# Nanobody design notes: UPF0102 protein Greene101449_662

The target is UPF0102 protein Greene101449_662 from Candidatus Peregrinibacteria, and the binder is a nanobody (VHH).

Target sequence: MADHLITGRNGEDVAMRYLLTSGYGLLGRNVRIARDELDLIVYDPVDGVIVFVEVKSRTINDPDFTPLLNFTDDKRACVARAAQRWIADQEKEWGWRIDLVLVAEGKVIDHLKDVNN

Starting nanobody sequence: QVQLAESGGGLVQAGGSLRLSCAASGRTADIHQMGWFRQAPGKERDFVAGILVEDGSTYYADSVKGRFTITRDNYKNTLYLQMDSLKPEDTAVYYCKGFYVLGPILDPYDVWGQGTLVTVSS

Folding the sequences together gives this model.
């Protein structure tokens, strides 16, 4: 298997466990909305909001790498559109945000909150 | 529709042990994830430990891993937190939390207990 593709799947499991141990409730994984896909959907019970989590994995921790360089404006728009559709299907109008979780070398190295604005 | 009732809090010396209980009543069949949170004076609620109901998987905050054990009695719908090697930093009101599944798309439904105070003295 290609290393970067396998890292991507393992990265989502690592991110999921990180979010669970941070107190989030798991709502969904790899949820397809039309042609878009949401990596993780979790609930923040302290803030009372739905959190759509985009997971970015890489094989090697590069100290010059910044997480936001790989979360382009086009990707933000796709994730936000899918999130809005998912929210619209719920019985209640939930508050929500998009977070970015960066995984490298089998662990979460950064968690950037509310990256959709 | 669901009520959570915590018990077992109290005063204990550092190094001691305490077991918290959370009895769930009402419409408990739709709970898919449960956990414990705590709130120290002047701080926000922090995660302590959780369990996924379907497969019994458990997970812990780093600050309590190895010292606290979460278990659930599916028959009694009761969640437990065994707290060993207690430290003054563990002093907090402990809250039980349930997560619900409603309908074909997961729709969270917040349920908290009223809390039980744990005080750990030096």
């Amino acid at each position: 298997m290609a290393d970067h593709l396998i890292t991507g799947r393992n990265g989502e499991d690592v991110a999921m466990r990180y979010l669970l141990t941070s107190g989030y409730g798991l709502l969904g994984r790899n949820v397809r909305i039309a042609r878009d896909e949401l990596d993780l959907i979790v609930y923040d019970p302290v803030d009372g909001v739905i959190v759509f989590v985009e997971v970015k994995s890489r094989t090697i921790n590069d100290p010059d790498f910044t997480p936001l360089l790989n979360f382009t404006d086009d990707k933000r728009a796709c994730v936000a559109r899918a999130a809005q559709r998912w929210i619209a299907d719920q019985e209640k109008e939930w508050g929500w945000r998009i977070d970015l979780v960066l995984v490298a070398e089998g662990k979460v190295i950064d968690h950037l909150k509310d990256v959709n604005n | 529709q669901v009520q959570l009732a915590e018990s077992g809090g109290g005063l204990v010396q550092a190094g001691g042990s305490l077991r918290l209980s959370c009895a769930a009543s009402g419409r408990t069949a739709d709970i898919h994830q449960m956990g414990w949170f705590r709130q120290a004076p002047g701080k926000e609620r922090d995660f302590v430990a959780g369990i996924l109901v379907e497969d019994g998987s458990t997970y812990y905050a780093d600050s309590v891993k190895g010292r606290f054990t979460i278990t659930r009695d599916n028959y009694k719908n009761t969640l437990y937190l065994q707290m060993d090697s207690l430290k003054p930093e563990d002093t907090a009101v402990y809250y039980c939390k349930g997560f619900y599944v409603l309908g074909p798309i997961l729709d969270p439904y917040d349920v908290w207990g009223q809390g039980t105070l744990v005080t750990v003295s030096s």

All structures and binding outcomes on this page come from a structure prediction model; none has been measured.

1. F99S + P108Y, made on the starting design, is expected to weaken binding severely. Both positions are in CDR3. In the starting design, Phe99 packs against Gly25 and Tyr43 of the target, while Pro108 rests on target Leu27, Tyr43 and Trp94. For the mutant, the model doesn't settle on a pose that can be trusted, so the new contacts can't be read. A likely factor is that serine is too small and polar to replace the broad aromatic face of Phe99, though the share owed to P108Y is unknown. The starting design remains the best design so far.

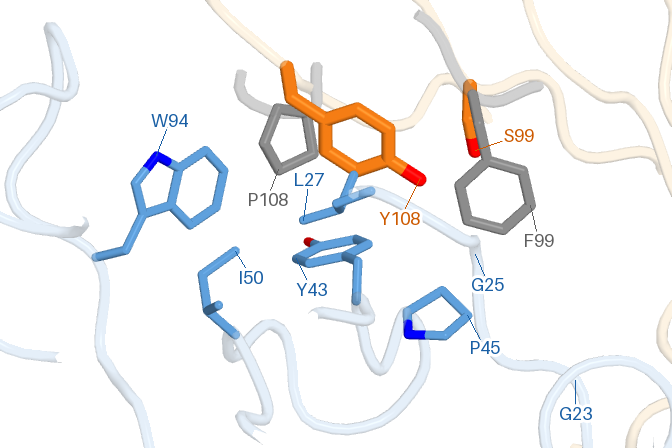
Close-up of F99S and P108Y laid onto the earlier design's pose, with the old side chains in gray, the new ones in orange and target residues including Gly25, Leu27, Tyr43 and Trp94 in blue. Here and below, any dashes link polar atoms that lie close in one sampled model; only those that persist from model to model count as bonds in the text.

2. Given Y59V + F99A, again on the starting design, the mutant is expected to fall far short of the best design so far in binding the target. Tyr59, in CDR2, packs on target Leu20 and Thr21, and Phe99 covers target Gly25 and Tyr43. Both substitutions leave a smaller, non-aromatic side chain, and the predicted pose is again unreliable. The probable reason is lost contact area at two separate patches, but the pair can't be split. The starting design stays in place.

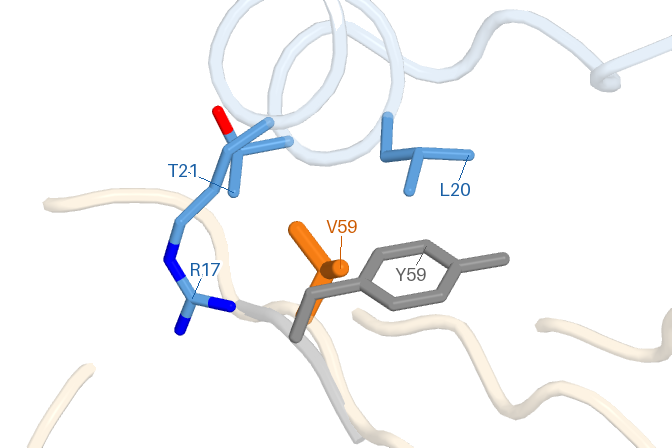
Close-up of Y59V laid onto the earlier design's pose, with target residues Arg17, Leu20 and Thr21.

3. The predicted effect of Y59W + F99D on binding is strongly detrimental. Tryptophan at 59 keeps a large aromatic ring facing target Leu20 and Thr21, whereas aspartate at 99 puts a negative charge where Phe99 packs on target Gly25 and Tyr43. No dependable pose results. The charge at 99 is the more suspect change, since nothing in the contacts of Phe99 offers it a positive partner, but this mutant alone doesn't prove it. The starting design is still the best design so far.

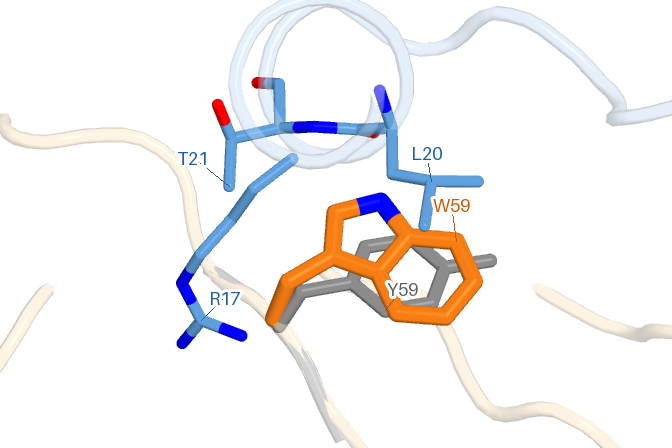
Close-up of Y59W laid onto the earlier design's pose, with target residues Arg17, Leu20 and Thr21.

4. Were the binder to take on Y59D + P108E, the result would be a large predicted loss of binding. Each substitution replaces a side chain that packs on the target with an acidic one: Tyr59 sits on target Leu20 and Thr21, and Pro108 on target Leu27, Tyr43 and Trp94. The model finds no pose it can support. Carboxylates probably pay a high price for leaving water to sit against such largely nonpolar surroundings. Which of the two costs more is not resolved, and the starting design is kept.

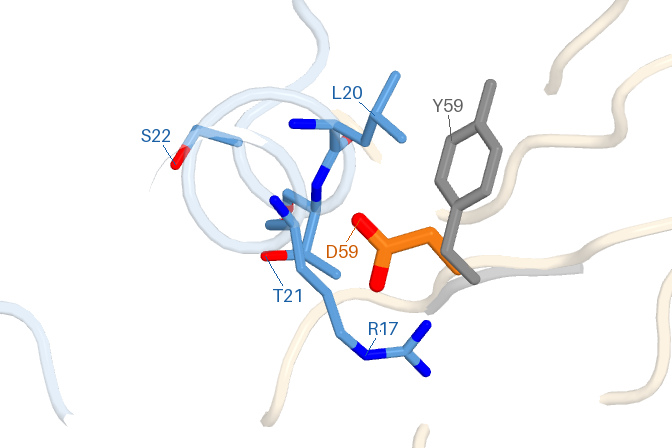
Close-up of Y59D laid onto the earlier design's pose, with target residues Arg17, Leu20, Thr21 and Ser22.

5. Per the model, Q33L + D107E appears to compromise binding badly. Gln33, in CDR1, uses its side chain to hydrogen-bond to the target backbone at Tyr24 and Leu26, and it also packs on Gly25. Asp107, in CDR3, lies near target Glu91, a pairing of like charges that D107E would not relieve. The mutant has no reliable pose. Leucine can't make the hydrogen bonds of Gln33, which is a plausible cause of the loss, although the change at 107 may contribute. The starting design carries on.

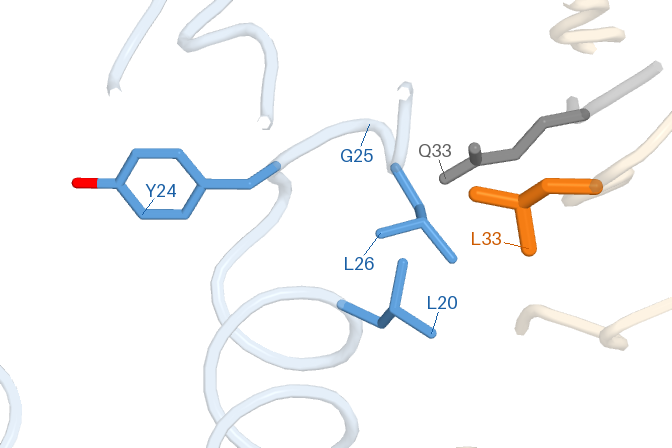
Close-up of Q33L, with target residues Leu20, Tyr24, Gly25 and Leu26.

6. Entry note: the P108I + D110E variant of the starting design is predicted to bind the target more tightly than the best design so far. Ile108 keeps all three contacts of the proline, with target Leu27, Tyr43 and Trp94. At 110, aspartate hydrogen-bonds to and packs on target Tyr43, whereas glutamate packs on target Pro45 instead. Nearby, Asp107 gains a salt bridge with target Lys92, and Leu106 lets go of target Leu27. Isoleucine's larger nonpolar side chain may suit this greasy patch better, but the two substitutions are not separated. This mutant, with Ile108 and Glu110, becomes the best design so far.

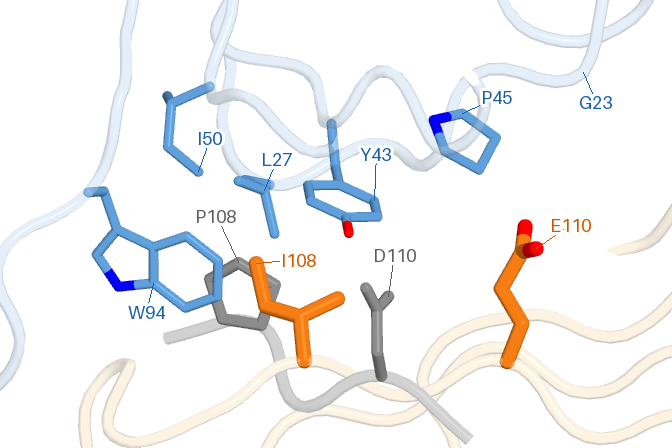
Close-up of P108I and D110E, with target residues Leu27, Tyr43, Pro45 and Trp94 among those drawn.

7. L102V + Y109S, on the new best design, is expected to leave binding about as it is. Both CDR3 side chains lack steady contact with the target before and after the change. Around them the loop shifts a little: Val101 now packs on target Leu27, Pro104 packs on target Glu91, and the backbone of Ile105 hydrogen-bonds to target Gln90, while the salt bridge from Asp107 to target Lys92 disappears. These gains and losses may roughly cancel. The mutant is not carried forward.

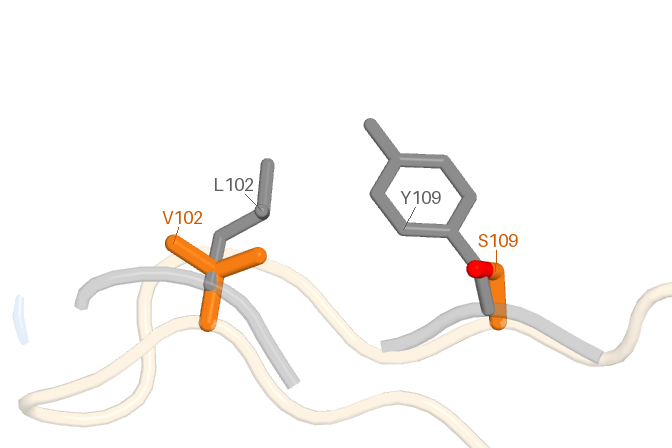
Close-up of L102V and Y109S, with no target residue near enough to be drawn.

8. Given F99P + I108P, the mutant is expected to fall far short of the best design so far in binding the target. Phe99 now packs on target Leu27 as well as Gly25 and Tyr43, and Ile108 covers target Leu27, Tyr43 and Trp94. With proline at both places, the model offers no credible pose. Position 108 merely returns to its starting residue, which supported a pose earlier, so the loss of the aromatic ring at 99 is the likelier problem. The best design so far is unchanged.

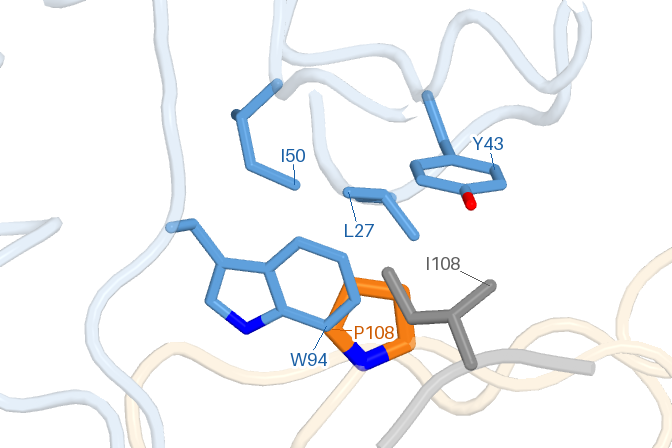
Close-up of I108P, with target residues Leu27, Tyr43, Ile50 and Trp94.

9. The predicted effect of Y59L + P104N on binding is detrimental, though not drastic. Leu59 keeps the packing on target Leu20 and adds Arg17. Asn104, in CDR3, packs on target Glu91, which Pro104 only grazes, and the backbone of Ile105 gains a hydrogen bond to target Trp94. Against this, Leu52 in CDR2 loses target Leu20, and Asp107 loses its salt bridge with target Lys92. The contact changes point both ways and don't clearly explain the decline. The mutant is set aside.

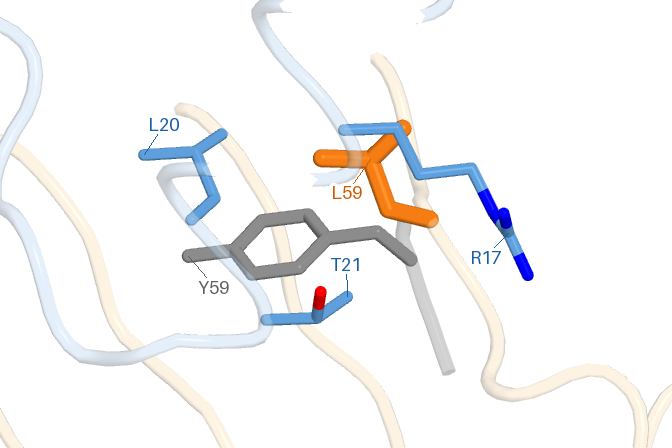
Close-up of Y59L, with target residues Arg17, Leu20 and Thr21.

10. Were the binder to take on Y59W + F99L, the result would be a predicted loss of binding. Trp59 looks good locally: it packs on target Leu20 and Thr21, and its side chain hydrogen-bonds to the backbone of Leu20. Leu99 holds on to target Gly25 and Tyr43 but gives up Leu27. Elsewhere, the His32 side chain gains a hydrogen bond to the backbone of target Leu26, and Leu106 gains target Trp94, while Leu52 drops target Leu20. Leucine's lack of an aromatic face at 99 may outweigh the gains, though the pair leaves this open. The best design so far stands.

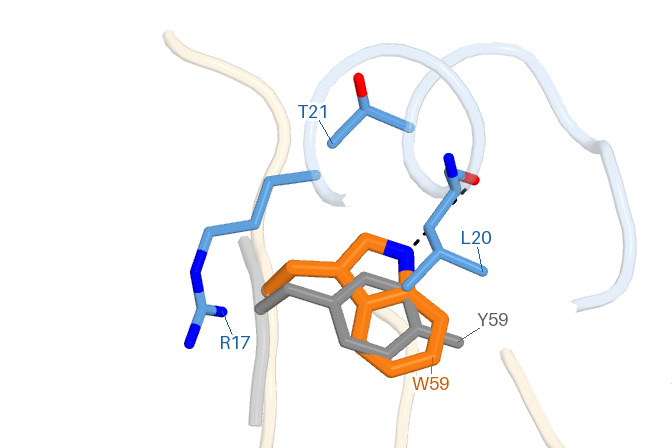
Close-up of Y59W, with target residues Arg17, Leu20 and Thr21.

11. Per the model, Y59E + I105K appears to compromise binding badly. Glu59 trades the packing on target Leu20 for packing on, and a salt bridge with, target Arg17. Ile105, in CDR3, packs on target Leu27, Trp86 and Trp94; Lys105 leaves all three and lies against Glu91. The salt bridge from Asp107 to target Lys92 is lost too. The likely lesson is that one new charge pair doesn't repay the loss of so much nonpolar packing. The design from before this mutant is retained.

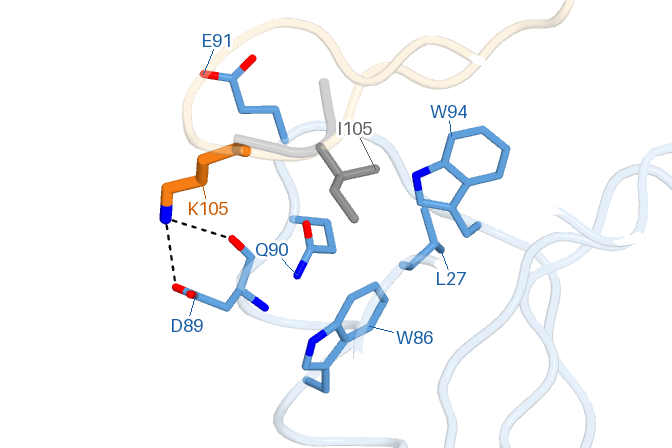
Close-up of I105K, with target residues Leu27, Trp86, Glu91 and Trp94 among those drawn.

12. Entry note: the Y59R + I105A variant is predicted to bind the target far less tightly than the best design so far. Tyr59 packs on target Leu20, and Ile105 on target Leu27, Trp86 and Trp94. The mutant yields no pose worth reading. Alanine removes most of the nonpolar side chain at 105, which probably hurts, but arginine at 59 changes at the same time and the two effects can't be told apart. Nothing is carried forward.

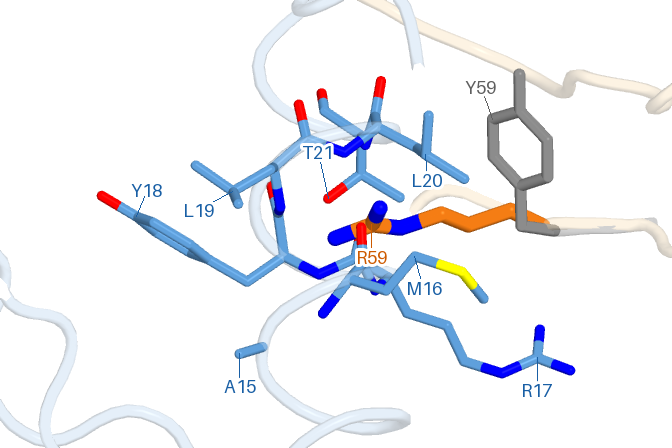
Close-up of Y59R laid onto the earlier design's pose, with target residues including Met16, Arg17, Leu20 and Thr21.

13. H32K + S57I is expected to improve binding. Position 32, in CDR1, has no steady contact with the target as histidine or as lysine. At 57, in CDR2, serine also makes none, while isoleucine comes into light contact with target Met16, Arg17 and Arg29. In addition, Tyr59 now packs on target Thr21, and Leu106 on target Trp94. The added nonpolar surface of Ile57 may help, but the contribution of Lys32 is not isolated. With Lys32 and Ile57 added to Ile108 and Glu110, this mutant becomes the best design so far.

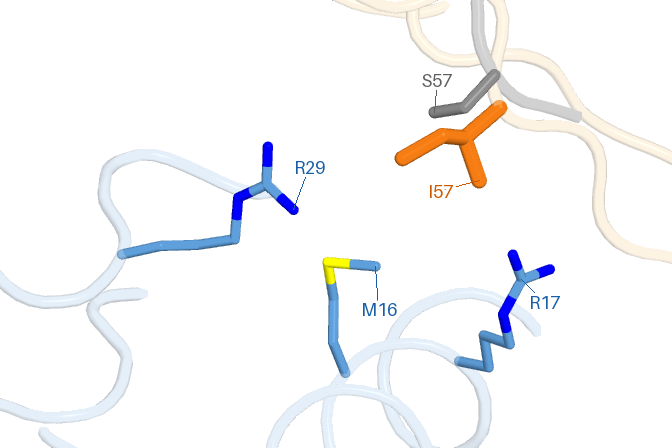
Close-up of S57I, with target residues Met16, Arg17 and Arg29.

14. Given E54D + G103F, the mutant is expected to roughly equal the best design so far in binding the target. Position 54 is in CDR2 and position 103 in CDR3, and neither has steady target contact before or after. The first substitution keeps the negative charge; the second adds a large aromatic ring that finds no partner on the target. Little contact changes, which fits the flat outcome. The best design so far is kept.

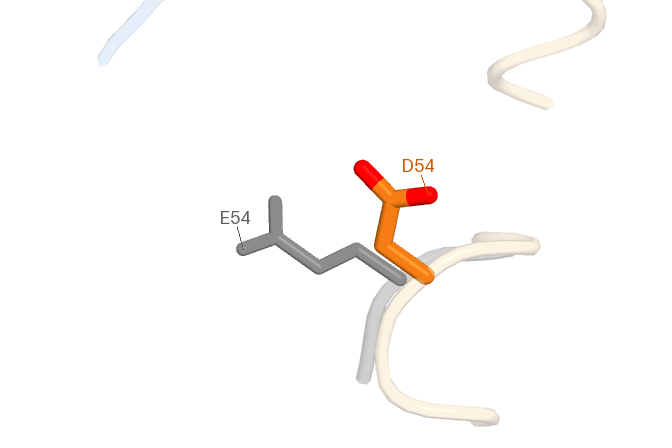
Close-up of E54D, with no target residue near enough to be drawn.

15. The predicted effect of Y100V + G103F on binding is about neutral. Position 100, in CDR3, has no steady contact as tyrosine or valine, and Phe103 only skims target Leu27. The neighbors rearrange: Pro104 packs on target Glu91 and Ile105 on target Leu27 and Trp86, while Leu106 loses target Gln90 and Trp94. One set of contacts seems to stand in for the other. The mutant doesn't replace the best design so far.

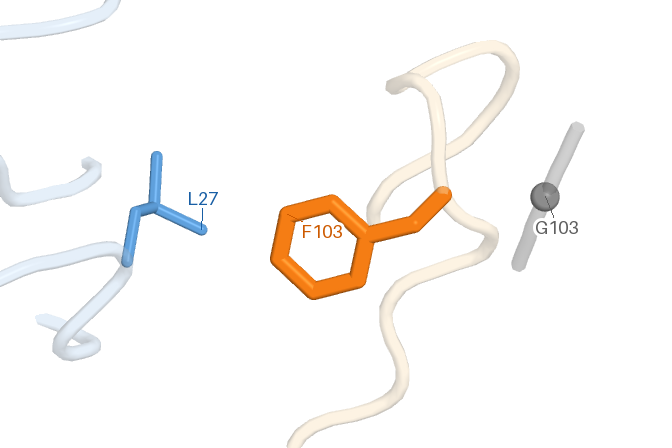
Close-up of G103F, with target residue Leu27.

16. Were the binder to take on D55G + I108R, the result would be a large predicted loss of binding. Position 55, in CDR2, has no steady target contact in either form. Ile108 packs on target Leu27, Tyr43 and Trp94, but Arg108 manages only a slight touch on Tyr43, and Leu106 loses Trp94 as well. A positive charge is probably a poor fit for this nonpolar patch, and the contacts point to 108 rather than 55 as the main source of trouble. The best design so far is unchanged.

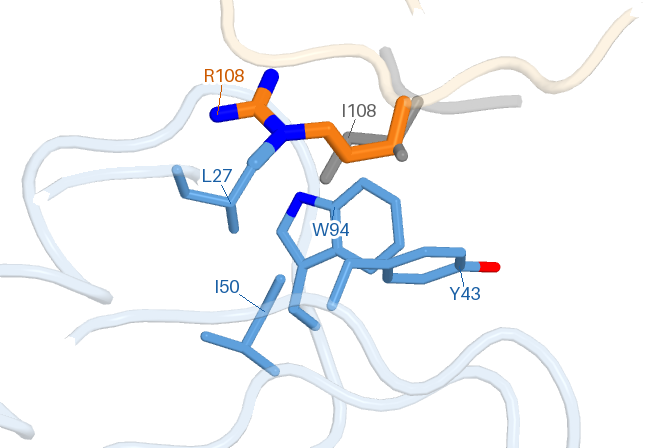
Close-up of I108R, with target residues Leu27, Tyr43, Ile50 and Trp94.

17. Per the model, A29S + G103F appears to be about neutral. Position 29 is in CDR1 and position 103 in CDR3, and neither side chain has steady contact with the target in the old or new form. The small polar serine and the large phenylalanine both seem to be tolerated because they lie off the main contact surface. The mutant is not adopted.

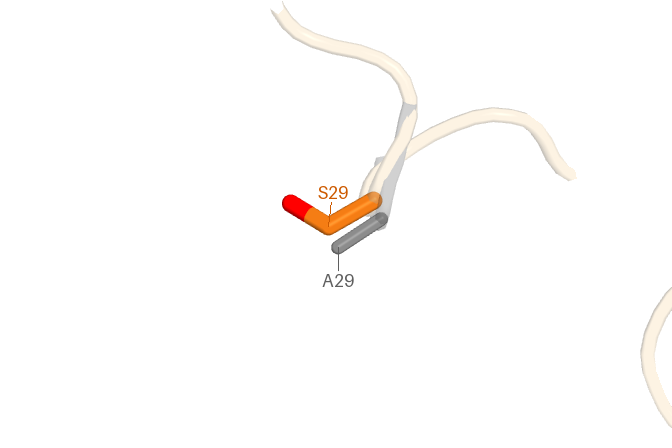
Close-up of A29S, with no target residue near enough to be drawn.

18. Entry note: the T58Y + D107P variant is predicted to bind the target less tightly than the best design so far. Thr58, in CDR2, hydrogen-bonds through its backbone to target Arg17, and Tyr58 has no steady contact. Asp107 lightly touches target Lys92 and Trp94, but Pro107 reaches only Trp94. Leu106 also loses Trp94. The missing backbone hydrogen bond is one plausible cause, though the change at 107 can't be excluded. The best design so far remains.

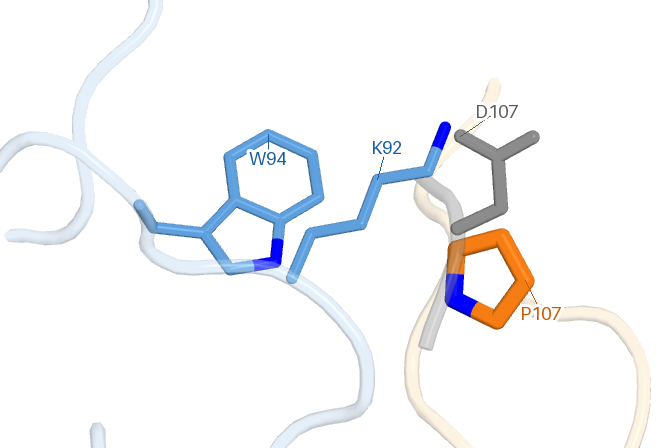
Close-up of D107P, with target residues Lys92 and Trp94.

19. I105Y + L106Y is expected to leave binding about as it is. Ile105 packs on target Glu91 in the best design so far. Tyr105 packs instead on target Leu27, Trp86 and Gln90, its side chain hydrogen-bonds to the backbone of Leu27, and its own backbone hydrogen-bonds to Trp94. Leu106, however, packs on target Trp86, Gln90 and Trp94, while Tyr106 only skims Glu91, Lys92 and Trp94. The gains at 105 probably offset the losses at 106. The mutant is not carried forward.

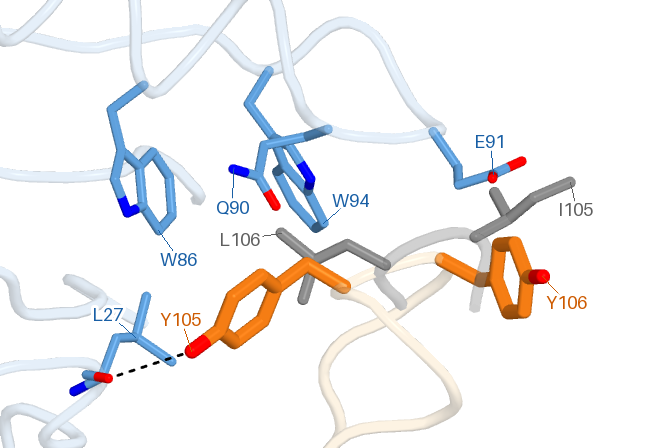
Close-up of I105Y and L106Y, with target residues Leu27, Trp86, Gln90, Glu91 and Trp94.

The best design overall is the mutant from paragraph 13, which carries H32K, S57I, P108I and D110E relative to the starting design. It is predicted to bind far better than the start, with a confident modelled interface.

Final nanobody sequence: QVQLAESGGGLVQAGGSLRLSCAASGRTADIKQMGWFRQAPGKERDFVAGILVEDGITYYADSVKGRFTITRDNYKNTLYLQMDSLKPEDTAVYYCKGFYVLGPILDIYEVWGQGTLVTVSS

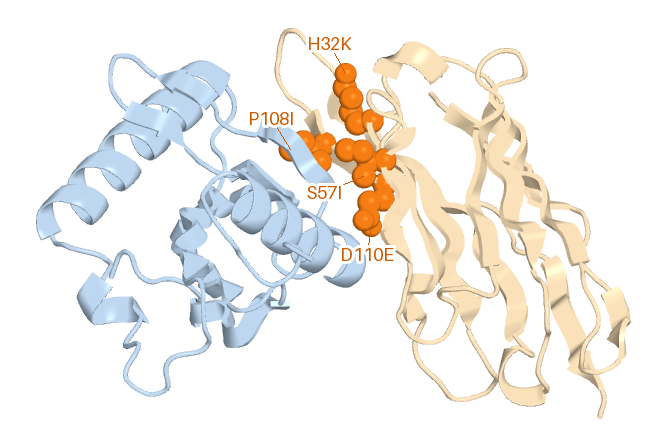
The whole final complex, with the target in pale blue, the binder in pale orange and the side chains that differ from the start as orange spheres.

What this target wants from a binder, as far as the predictions go, is nonpolar and aromatic side chains from CDR3, supported by a smaller CDR2 contact and a polar anchor in CDR1. Binder position 108 faces target Leu27, Tyr43 and Trp94 and favors a compact nonpolar residue, with isoleucine in the best design. Arginine there goes with a large loss, and glutamate does too, though alongside a change at 59. Phe99 is best left aromatic: every mutant that replaces it is predicted to be worse, always with a second substitution present.

Tyr59 follows the same pattern against target Leu20 and Thr21. Even tryptophan, or a glutamate that pairs with Arg17, comes with a loss, but no mutant tests 59 alone. Positions 105 and 106 favor sizeable side chains that can pack around target Trp86 and Trp94; a tyrosine pair is tolerated, while lysine or alanine at 105 appears only in much weaker mutants that also change 59. Gln33 is worth keeping for its hydrogen bonds to the target backbone, and Thr58 for its backbone bond to Arg17, each with the doubt of a paired change.

Positions 29, 54, 100, 102, 103 and 109 tolerate the substitutions tried and look like places to adjust other properties. The main things to avoid are charge or lost bulk within the nonpolar CDR3 contact, and reliance on a single new salt bridge to make up for lost packing.